Engineer: The target is a DUF4844 domain-containing protein from Acinetobacter: MKLSSILFAISLFLLSAYCQASDSKPQSATIQQLRQFQQQDHFLPDNFLYTGIKNPQLKQKLNQNIADTSQAFIKLYESHTPPSKKQLLKILADGINQIDPYSLDTDDREQVAVSYEKFLDIIGLESSDGILNTWVYGEVINKLIEQKKSVKP

The starting design is a 64-residue minibinder: MKKKLTKEEKEMIKILKKAILFLFVQQRKVMKNPDISDIDKFYLKKFYRIMLISLNQIVNALKS

Modelled complex:
């Protein structure tokens, strides 16, 4: 009986025990969904409801921002502590706020928000508590208010 | 020195923010509902956009 056969048997036994010990990842389905979401094109046309993004560099940049946010969620879920709502909303806010809403038309801003709302479905939150609305619509309103402040008496 | 919100202004902002949150969630539900035609979804999307922009304008005006 060769020493290599004994080491191989021990390795198989340890791998089996390790797999059983790690079966308690309650968020493993969430991580899988985040990995699949990370790889999607979020700006495909949808009938006449959304026409898509024609500029491929812009589309790639926005998909990368969403993928980076998905990766931040994955890292949080891979920690030893279940995520809190506050931690989840911080990642959501940090992710979408890296995208300049003034660089996008309203249809594209709304499509970014649709993609970030899908994170809510994956992480099990009902609402972004106003984060996504403020990004989509709050920035436009702030710009209009600034224009009003410059009106001379 | 700086504008401070009155009690009435703070309460109105709370009401408006609740309406904004409700409409934002309802828009998502409408767009996901397969029983609503694509034509109806097109006009409902425009309706929700107008309502959400208007409510955000009022909130920002109350804060300024």
């Amino acid at each position: 009986m060769k020493l290599s056969s004994i080491l191989f048997a021990i390795s198989l036994f340890l791998l089996s025990a390790y797999c059983q010990a790690s079966d308690s990842k309650p968020q493993s389905a969430t991580i899988q969904q985040l990995r699949q979401f990370q790889q999607q094109d979020h700006f495909l046309p949808d009938n006449f409801l959304y026409t898509g993004i024609k500029n491929p560099q812009l589309k790639q940049k926005l998909n990368q921002n969403i993928a980076d946010t998905s990766q931040a969620f994955i890292k949080l879920y891979e920690s030893h502590t279940p995520p809190s709502k506050k931690q989840l909303l911080k990642i959501l806010a940090d992710g979408i706020n890296q995208i300049d809403p003034y660089s996008l038309d309203t249809d594209d801003r709304e499509q970014v928000a649709v993609s970030y709302e899908k994170f809510l479905d994956i992480i099990g939150l009902e609402s972004s508590d106003g984060i996504l609305n403020t990004w989509v619509y709050g920035e436009v309103i702030n710009k209009l208010i600034e224009q009003k402040k410059s009106v001379k008496p | 020195m700086k504008k401070k919100l009155t009690k009435e202004e703070k309460e109105m902002i709370k009401i408006l923010k609740k309406a904004i949150l409700f409409l934002f969630v309802q828009q998502r539900k409408v767009m996901k509902n397969p029983d609503i035609s694509d034509i109806d979804k097109f006009y409902l999307k425009k309706f929700y956009r107008i309502m959400l922009i208007s409510l955000n304008q009022i909130v920002n005006a109350l804060k300024s």

Where do they meet?

Analyst: Two binder helices cover a site that mixes acidic and hydrophobic side chains. The first lies near target Glu117, Asp121 and the loop around Asp129, while the second runs from target Phe48 past Glu110 to Tyr137. Every structure and outcome here is a computed prediction, with nothing measured.

Engineer: How does a variant with I20S, F24E and F42K fare?

Analyst: It is far inferior to the start by the score and has no reliable pose. Originally, binder Ile20 touches target Asn133, Phe24 nestles against Glu117, Leu132, Asn133 and Tyr137, and Phe42 meets Phe48. Polar replacements probably undermine that packing.

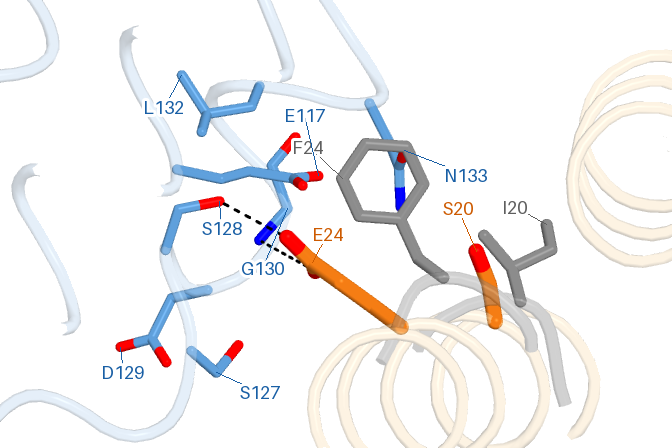
F24E and I20S are shown with old side chains gray, new ones orange, and target residues including Glu117, Leu132 and Asn133 blue. Dashes in these pictures mark polar contacts in a single prediction; the text counts only contacts that most of the models share.

Engineer: What about K45L, Q57N and N60H in the second helix?

Analyst: They underperform badly in silico, leaving the placement uncertain. Binder Lys45 normally bonds to target Glu110 and the Leu49 backbone, which a leucine side chain cannot do. Binder Asn60 hydrogen-bonds to target Asn142, so its replacement may also matter, whereas Gln57 has no steady partner.

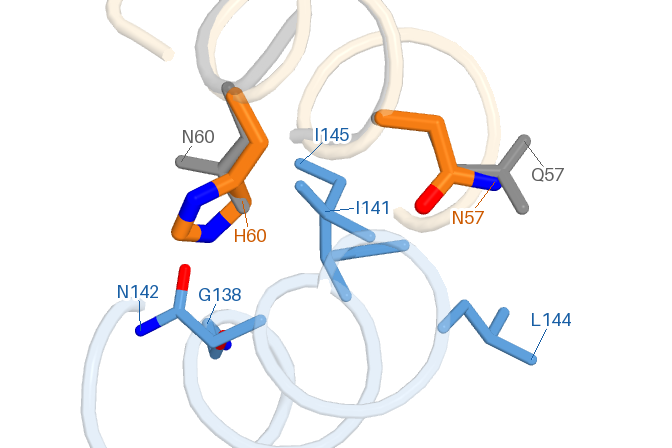
N60H and Q57N are overlaid on the earlier pose near target Ile141 and Asn142.

Engineer: And F24L with R49N and N56H?

Analyst: By the score, that variant is much inferior, with no dependable pose. Besides removing the ring at 24, it replaces binder Arg49, which pairs with target Asp107 and Glu110, and Asn56, which hydrogen-bonds to target Asn133. Any of these could be responsible.

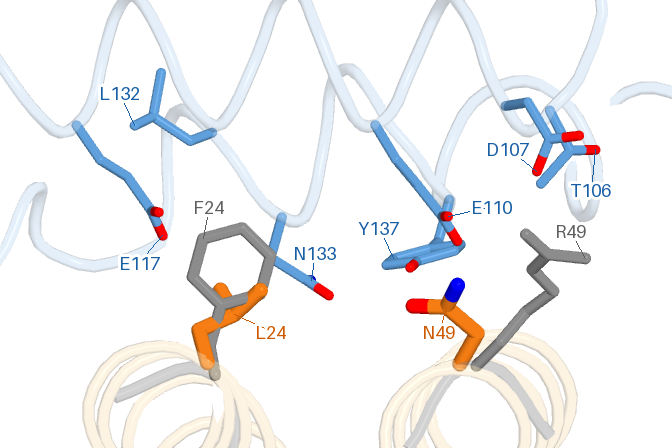
F24L and R49N are overlaid on the earlier pose near target Asp107, Glu110 and Tyr137.

Engineer: What do K41L, F42E and Q57N do?

Analyst: They underperform heavily in silico. In the baseline, binder Lys41 and Phe42 rest on target Leu49 and Phe48, respectively. Glutamate may be a poor neighbor for that hydrophobic loop, but the new pose is too uncertain to tell.

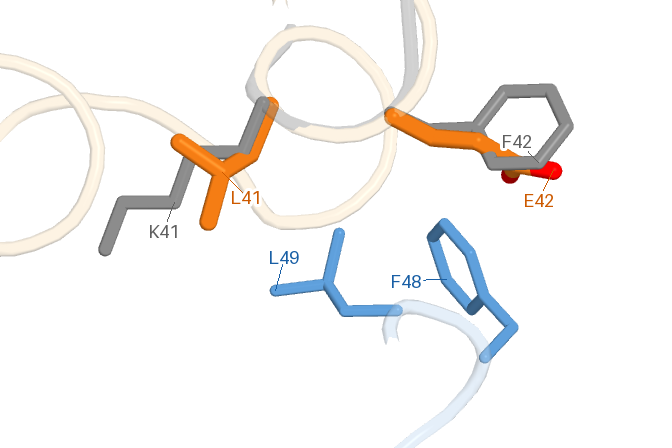
F42E and K41L are placed on the earlier pose beside target Phe48 and Leu49.

Engineer: How about R28W alone, in the first helix?

Analyst: It is far inferior by the score. Binder Arg28 lies against target Glu117 and forms a salt bridge with Asp121, while the tryptophan variant finds no convincing placement. The starting interface may depend on that charge pair.

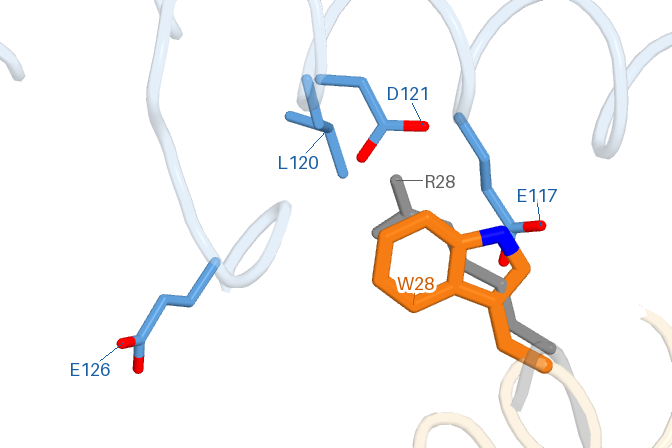
R28W is placed on the earlier pose near target Glu117 and Asp121.

Engineer: Suppose the mutations are F24A, K41L and R49M?

Analyst: The variant greatly underperforms in silico, and its contacts are unclear. Alanine removes the binder ring that meets target Leu132 and Tyr137, and methionine cannot form salt bridges with Asp107 and Glu110. Neither effect is separable from the change beside target Leu49.

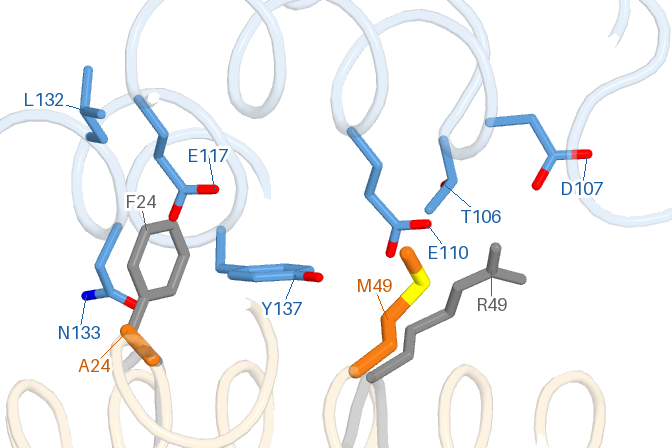
F24A and R49M are superimposed on the earlier pose near target Asp107, Glu110 and Leu132.

Engineer: What follows from L21G, L52V and S64A?

Analyst: The result is much inferior by the score and lacks a trustworthy pose, so the start remains the baseline. Binder Leu21 originally touches target Asp129 and Leu52 touches Tyr137, while Ser64 has no regular partner. Smaller residues may lose that packing, and glycine may loosen the helix.

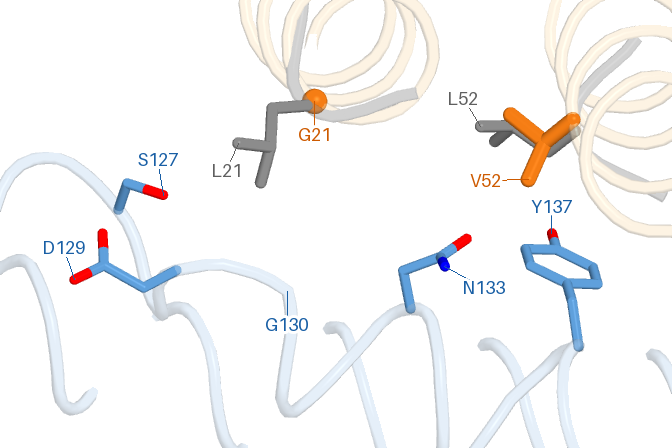
L52V and L21G are superimposed on the earlier pose near target Asp129 and Tyr137.

Engineer: And L21E by itself?

Analyst: It outperforms the start by a wide margin in silico and becomes the baseline. Binder Glu21 still touches target Asp129 but adds hydrogen bonds to Ser127 and the Gly130 backbone. Nearby, binder Val25 now meets target Ser127, and Lys29 pairs with Glu126. A hydrogen-bond acceptor seems to suit this loop despite its acidic residues.

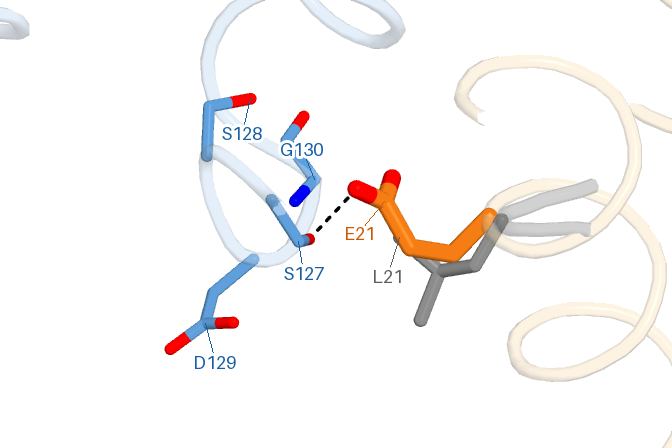
L21E is shown beside target Ser127, Ser128, Asp129 and Gly130.

Engineer: What does V25S do, one helical turn along?

Analyst: It is inferior to the new baseline by the score. Binder Ser25 loses valine's contact with target Ser127, and the binder's Glu21 packing against Asp129 and Lys29 salt bridge to Glu126 also disappear. Valine may help seat this stretch against the loop.

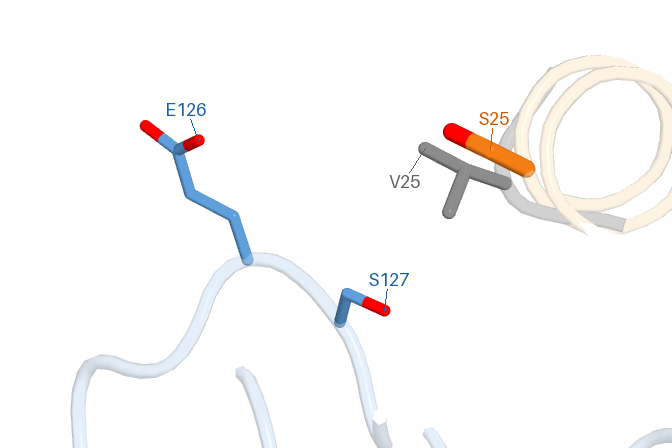
V25S is shown beside target Glu126 and Ser127.

Engineer: How do F24M, V25F and N60K compare?

Analyst: Together they underperform in silico. Binder Met24 keeps target Leu132 and Asn133 but loses Glu117 and Tyr137. Binder Phe25 meets target Glu126 instead of Ser127, and Lys29 loses its salt bridge. Binder Lys60 pairs with target Glu139, where asparagine only grazes Gly138 and Asn142, apparently without compensating.

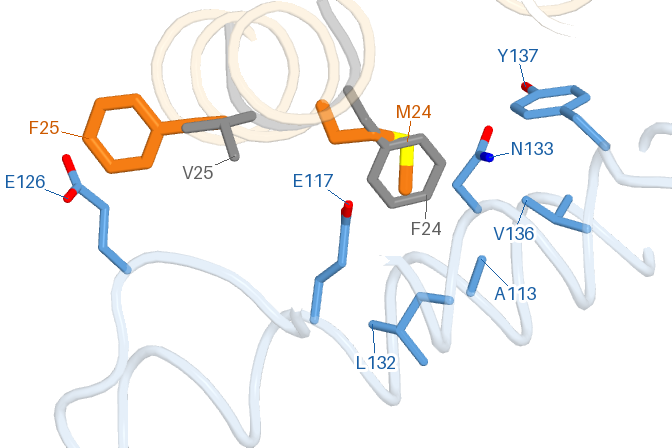
F24M and V25F appear with target Glu117, Glu126, Leu132 and Tyr137.

Engineer: What about E21K, D38L and I39H?

Analyst: That combination is far inferior by the score and cannot be placed reliably. Lysine cannot accept the hydrogen bonds that binder Glu21 takes from the target loop. However, binder Asp38 bonds to target Asn47 and Ile39 touches Phe48, so the charge reversal is only one suspect.

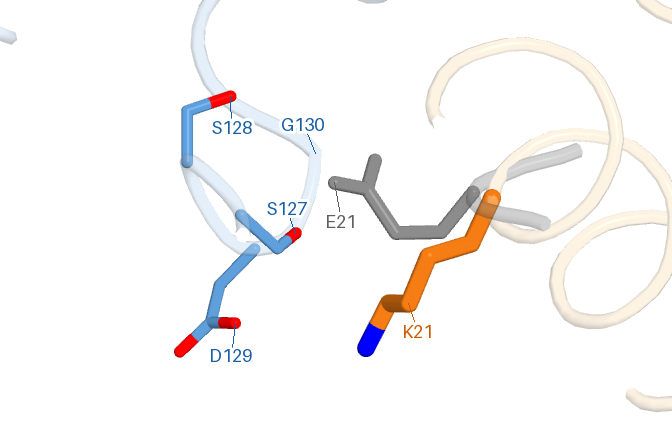
E21K appears with the target loop from Ser127 to Gly130.

Engineer: What happens with F24L alone?

Analyst: It underperforms sharply in silico. Binder Leu24 retains target Asn133 but gives up Glu117, Leu132 and Tyr137, and binder Val25 comes away from Ser127. This isolated mutation suggests that hydrophobicity is insufficient and the pocket needs the ring's breadth.

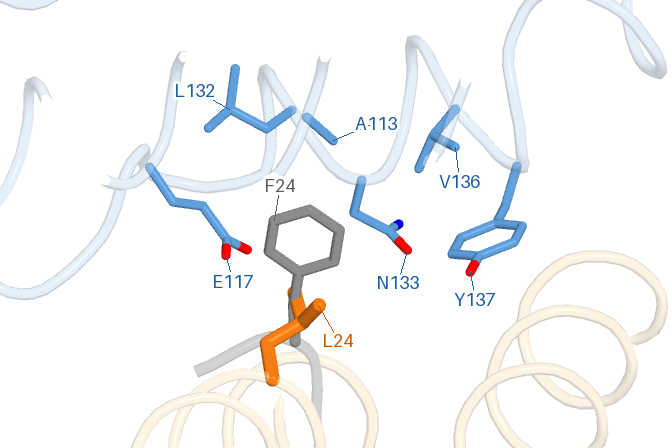
F24L is drawn among target Glu117, Leu132, Asn133 and Tyr137.

Engineer: And E21Y?

Analyst: Tyrosine is much inferior by the score. Binder Tyr21 leans on target Gly130 without glutamate's hydrogen bonds, and binder Val25 and Lys29 lose their loop contacts. Polar bonding seems more useful here than bulk.

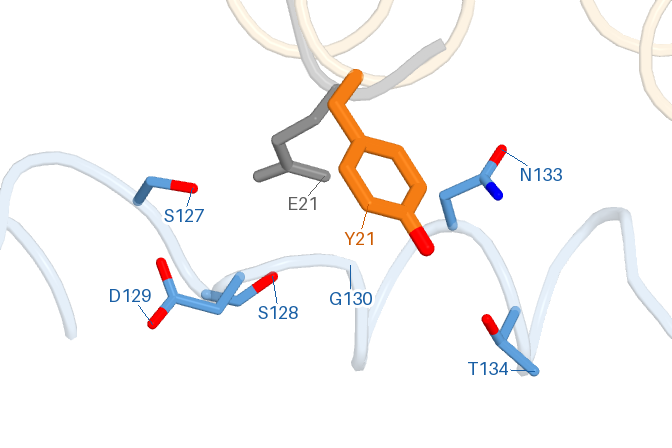
E21Y is drawn near target Ser127, Asp129, Gly130 and Asn133.

Engineer: How does L52A fare in the second helix?

Analyst: It underperforms by a large margin in silico. Like leucine, binder Ala52 touches target Tyr137. Binder Ile39 loses target Phe48, while Glu21 and Arg49 gain packing against Ser127 and Tyr137. The contacts do not readily explain the drop, though alanine may cover the tyrosine less fully.

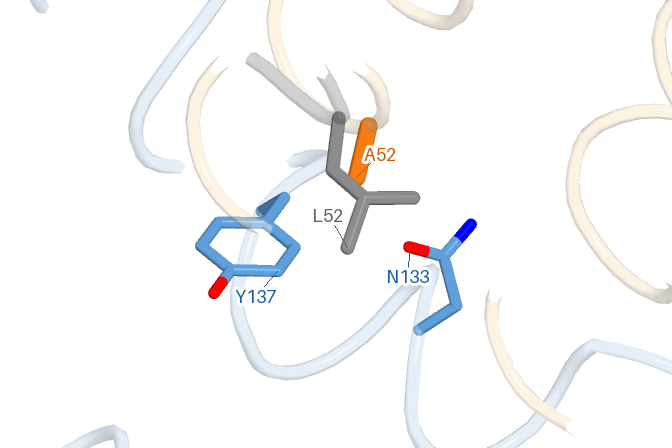
L52A is shown with target Asn133 and Tyr137.

Engineer: What comes of combining R28W, D38P and Q57L?

Analyst: This variant is superior by the score, and all three mutations enter the baseline. Binder Trp28 lies along target Val114, Glu117 and Lys118 and hydrogen-bonds to Asp121, replacing arginine's salt bridge and its contacts with Leu120 and Glu126. Binder Pro38 trades a hydrogen bond to target Asn47 for packing on Phe48, and Leu57 reaches Ile145 as well as Ile141. Binder Val25 and Lys29 also settle against target Glu126.

Broader nonpolar contact plausibly helps. Since R28W alone hurts the starting design, tryptophan may need support from Glu21 or the accompanying mutations.

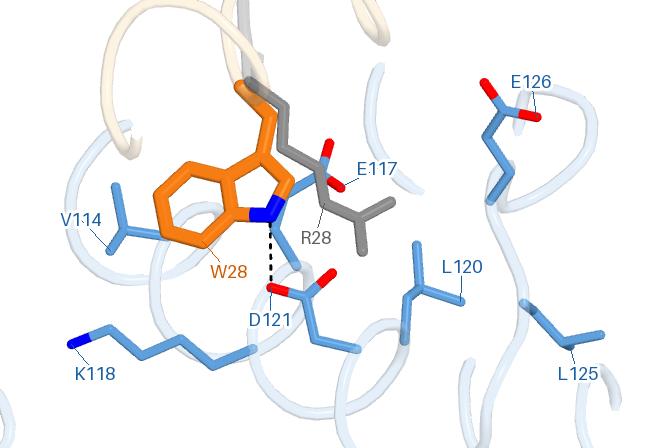
R28W is shown with target Val114, Glu117, Lys118 and Asp121.

Engineer: What does S64A do at the binder's C-terminus?

Analyst: It is about level by the score and is not carried forward. Neither serine nor alanine makes lasting contact with the target.

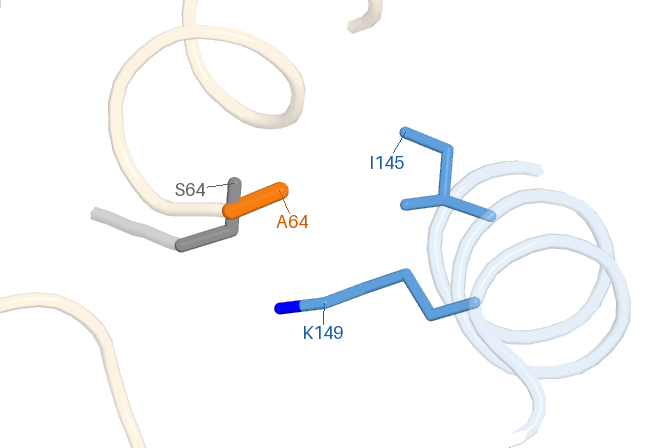
S64A appears with target Ile145 and Lys149.

Engineer: And I20A, K32I and L57F?

Analyst: In silico, they underperform severely. Binder Ala20 only brushes target Asn133, where isoleucine packs, and Ile32 forfeits the salt bridge to Asp121. Binder Phe57 keeps leucine's partners. New contacts elsewhere with target Leu49 and Gly138 accompany lost packing on Glu126 and a lost hydrogen bond to the Leu49 backbone. The changes at 20 and 32 look the likelier causes, though neither is isolated.

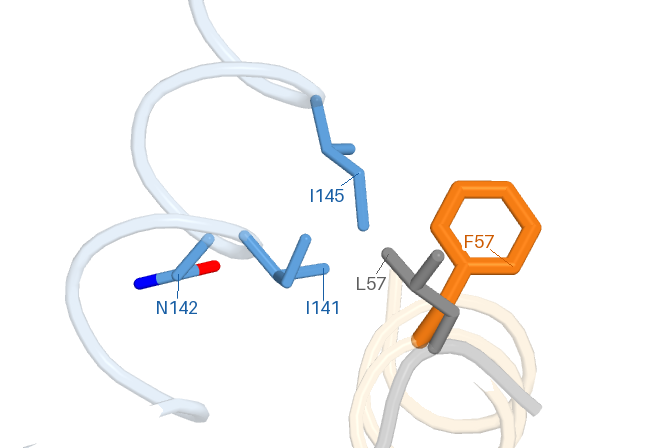
L57F appears with target Ile141, Asn142 and Ile145.

Engineer: How about K17E, Q27K and L62I?

Analyst: The variant outperforms the baseline in silico and replaces it. Binder Lys27 forms a salt bridge with target Glu117, where glutamine has no steady partner, while positions 17 and 62 remain without stable contacts. Binder Glu21 adds a hydrogen bond to the target's Asp129 backbone, Asn56 gains Ile141, and Arg49 loses packing on Glu110. The new charge pair is a plausible cause, but the other mutations could act indirectly.

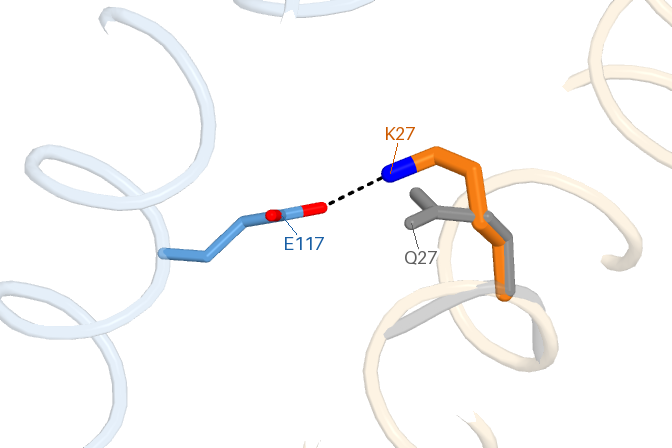
Q27K is drawn beside target Glu117.

Engineer: What if W28R restores the arginine?

Analyst: That is inferior by the score, so tryptophan stays. Binder Arg28 regains the salt bridge to target Asp121 but loses Val114 and Lys118. Binder Glu21 also loses its bond to the Asp129 backbone, and Lys29 its packing on Glu126. In this background, the broad indole ring appears more valuable than the charge.

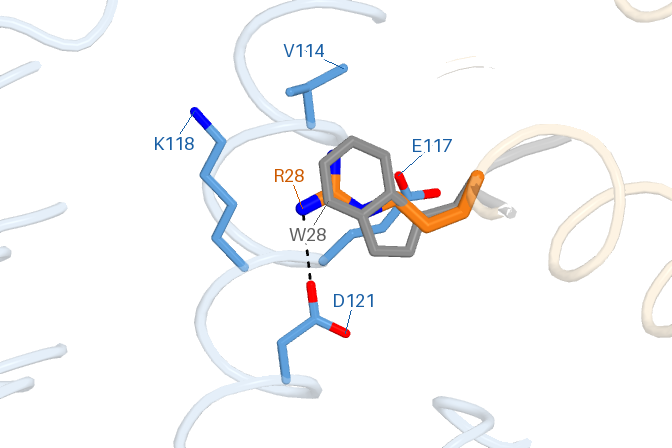
W28R is drawn with target Val114, Glu117, Lys118 and Asp121.

Engineer: Which design is best overall?

Analyst: The one carrying K17E, L21E, Q27K, R28W, D38P, Q57L and L62I. It has a confidently predicted interface and is far superior to the start by the score: MKKKLTKEEKEMIKILEKAIEFLFVQKWKVMKNPDISPIDKFYLKKFYRIMLISLNLIVNAIKS

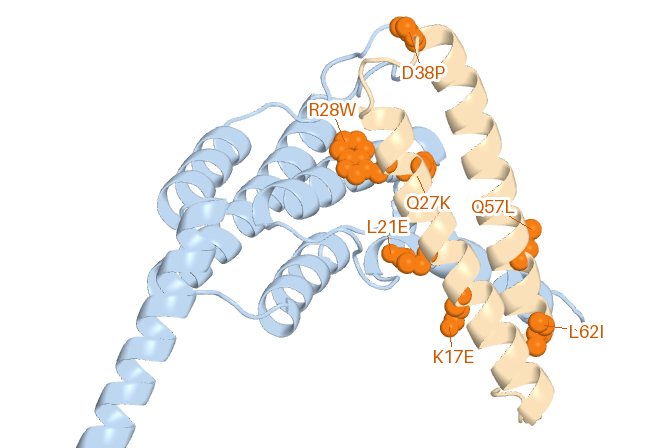
The whole final complex shows the target pale blue, the binder pale orange, and side chains that differ from the start as orange spheres.

Engineer: So what does this target want from a binder?

Analyst: On the first helix, the predictions favor Glu21 to accept hydrogen bonds from the target's Ser127 to Gly130 loop, Val25 to pack beside it, and aromatic Phe24 against target Leu132 and Tyr137. Binder Trp28 is preferred in the improved interface, although arginine does much better in the starting one. Binder lysines at 27, 29 and 32 complement target Glu117, Glu126 and Asp121.

On the second helix, they favor a full-sized Leu52 against target Tyr137. Evidence from grouped mutations also supports nonpolar binder residues at 38, 39 and 42 around target Phe48, Lys45 at the target's Leu49 backbone, Arg49 at Asp107 and Glu110, Asn56 at Asn133, and Leu57 at Ile141. The predictions argue against removing the ring at binder position 24, shrinking 25 or 52, exchanging Glu21 for bulk, or replacing several established contacts with mismatched chemistry at once.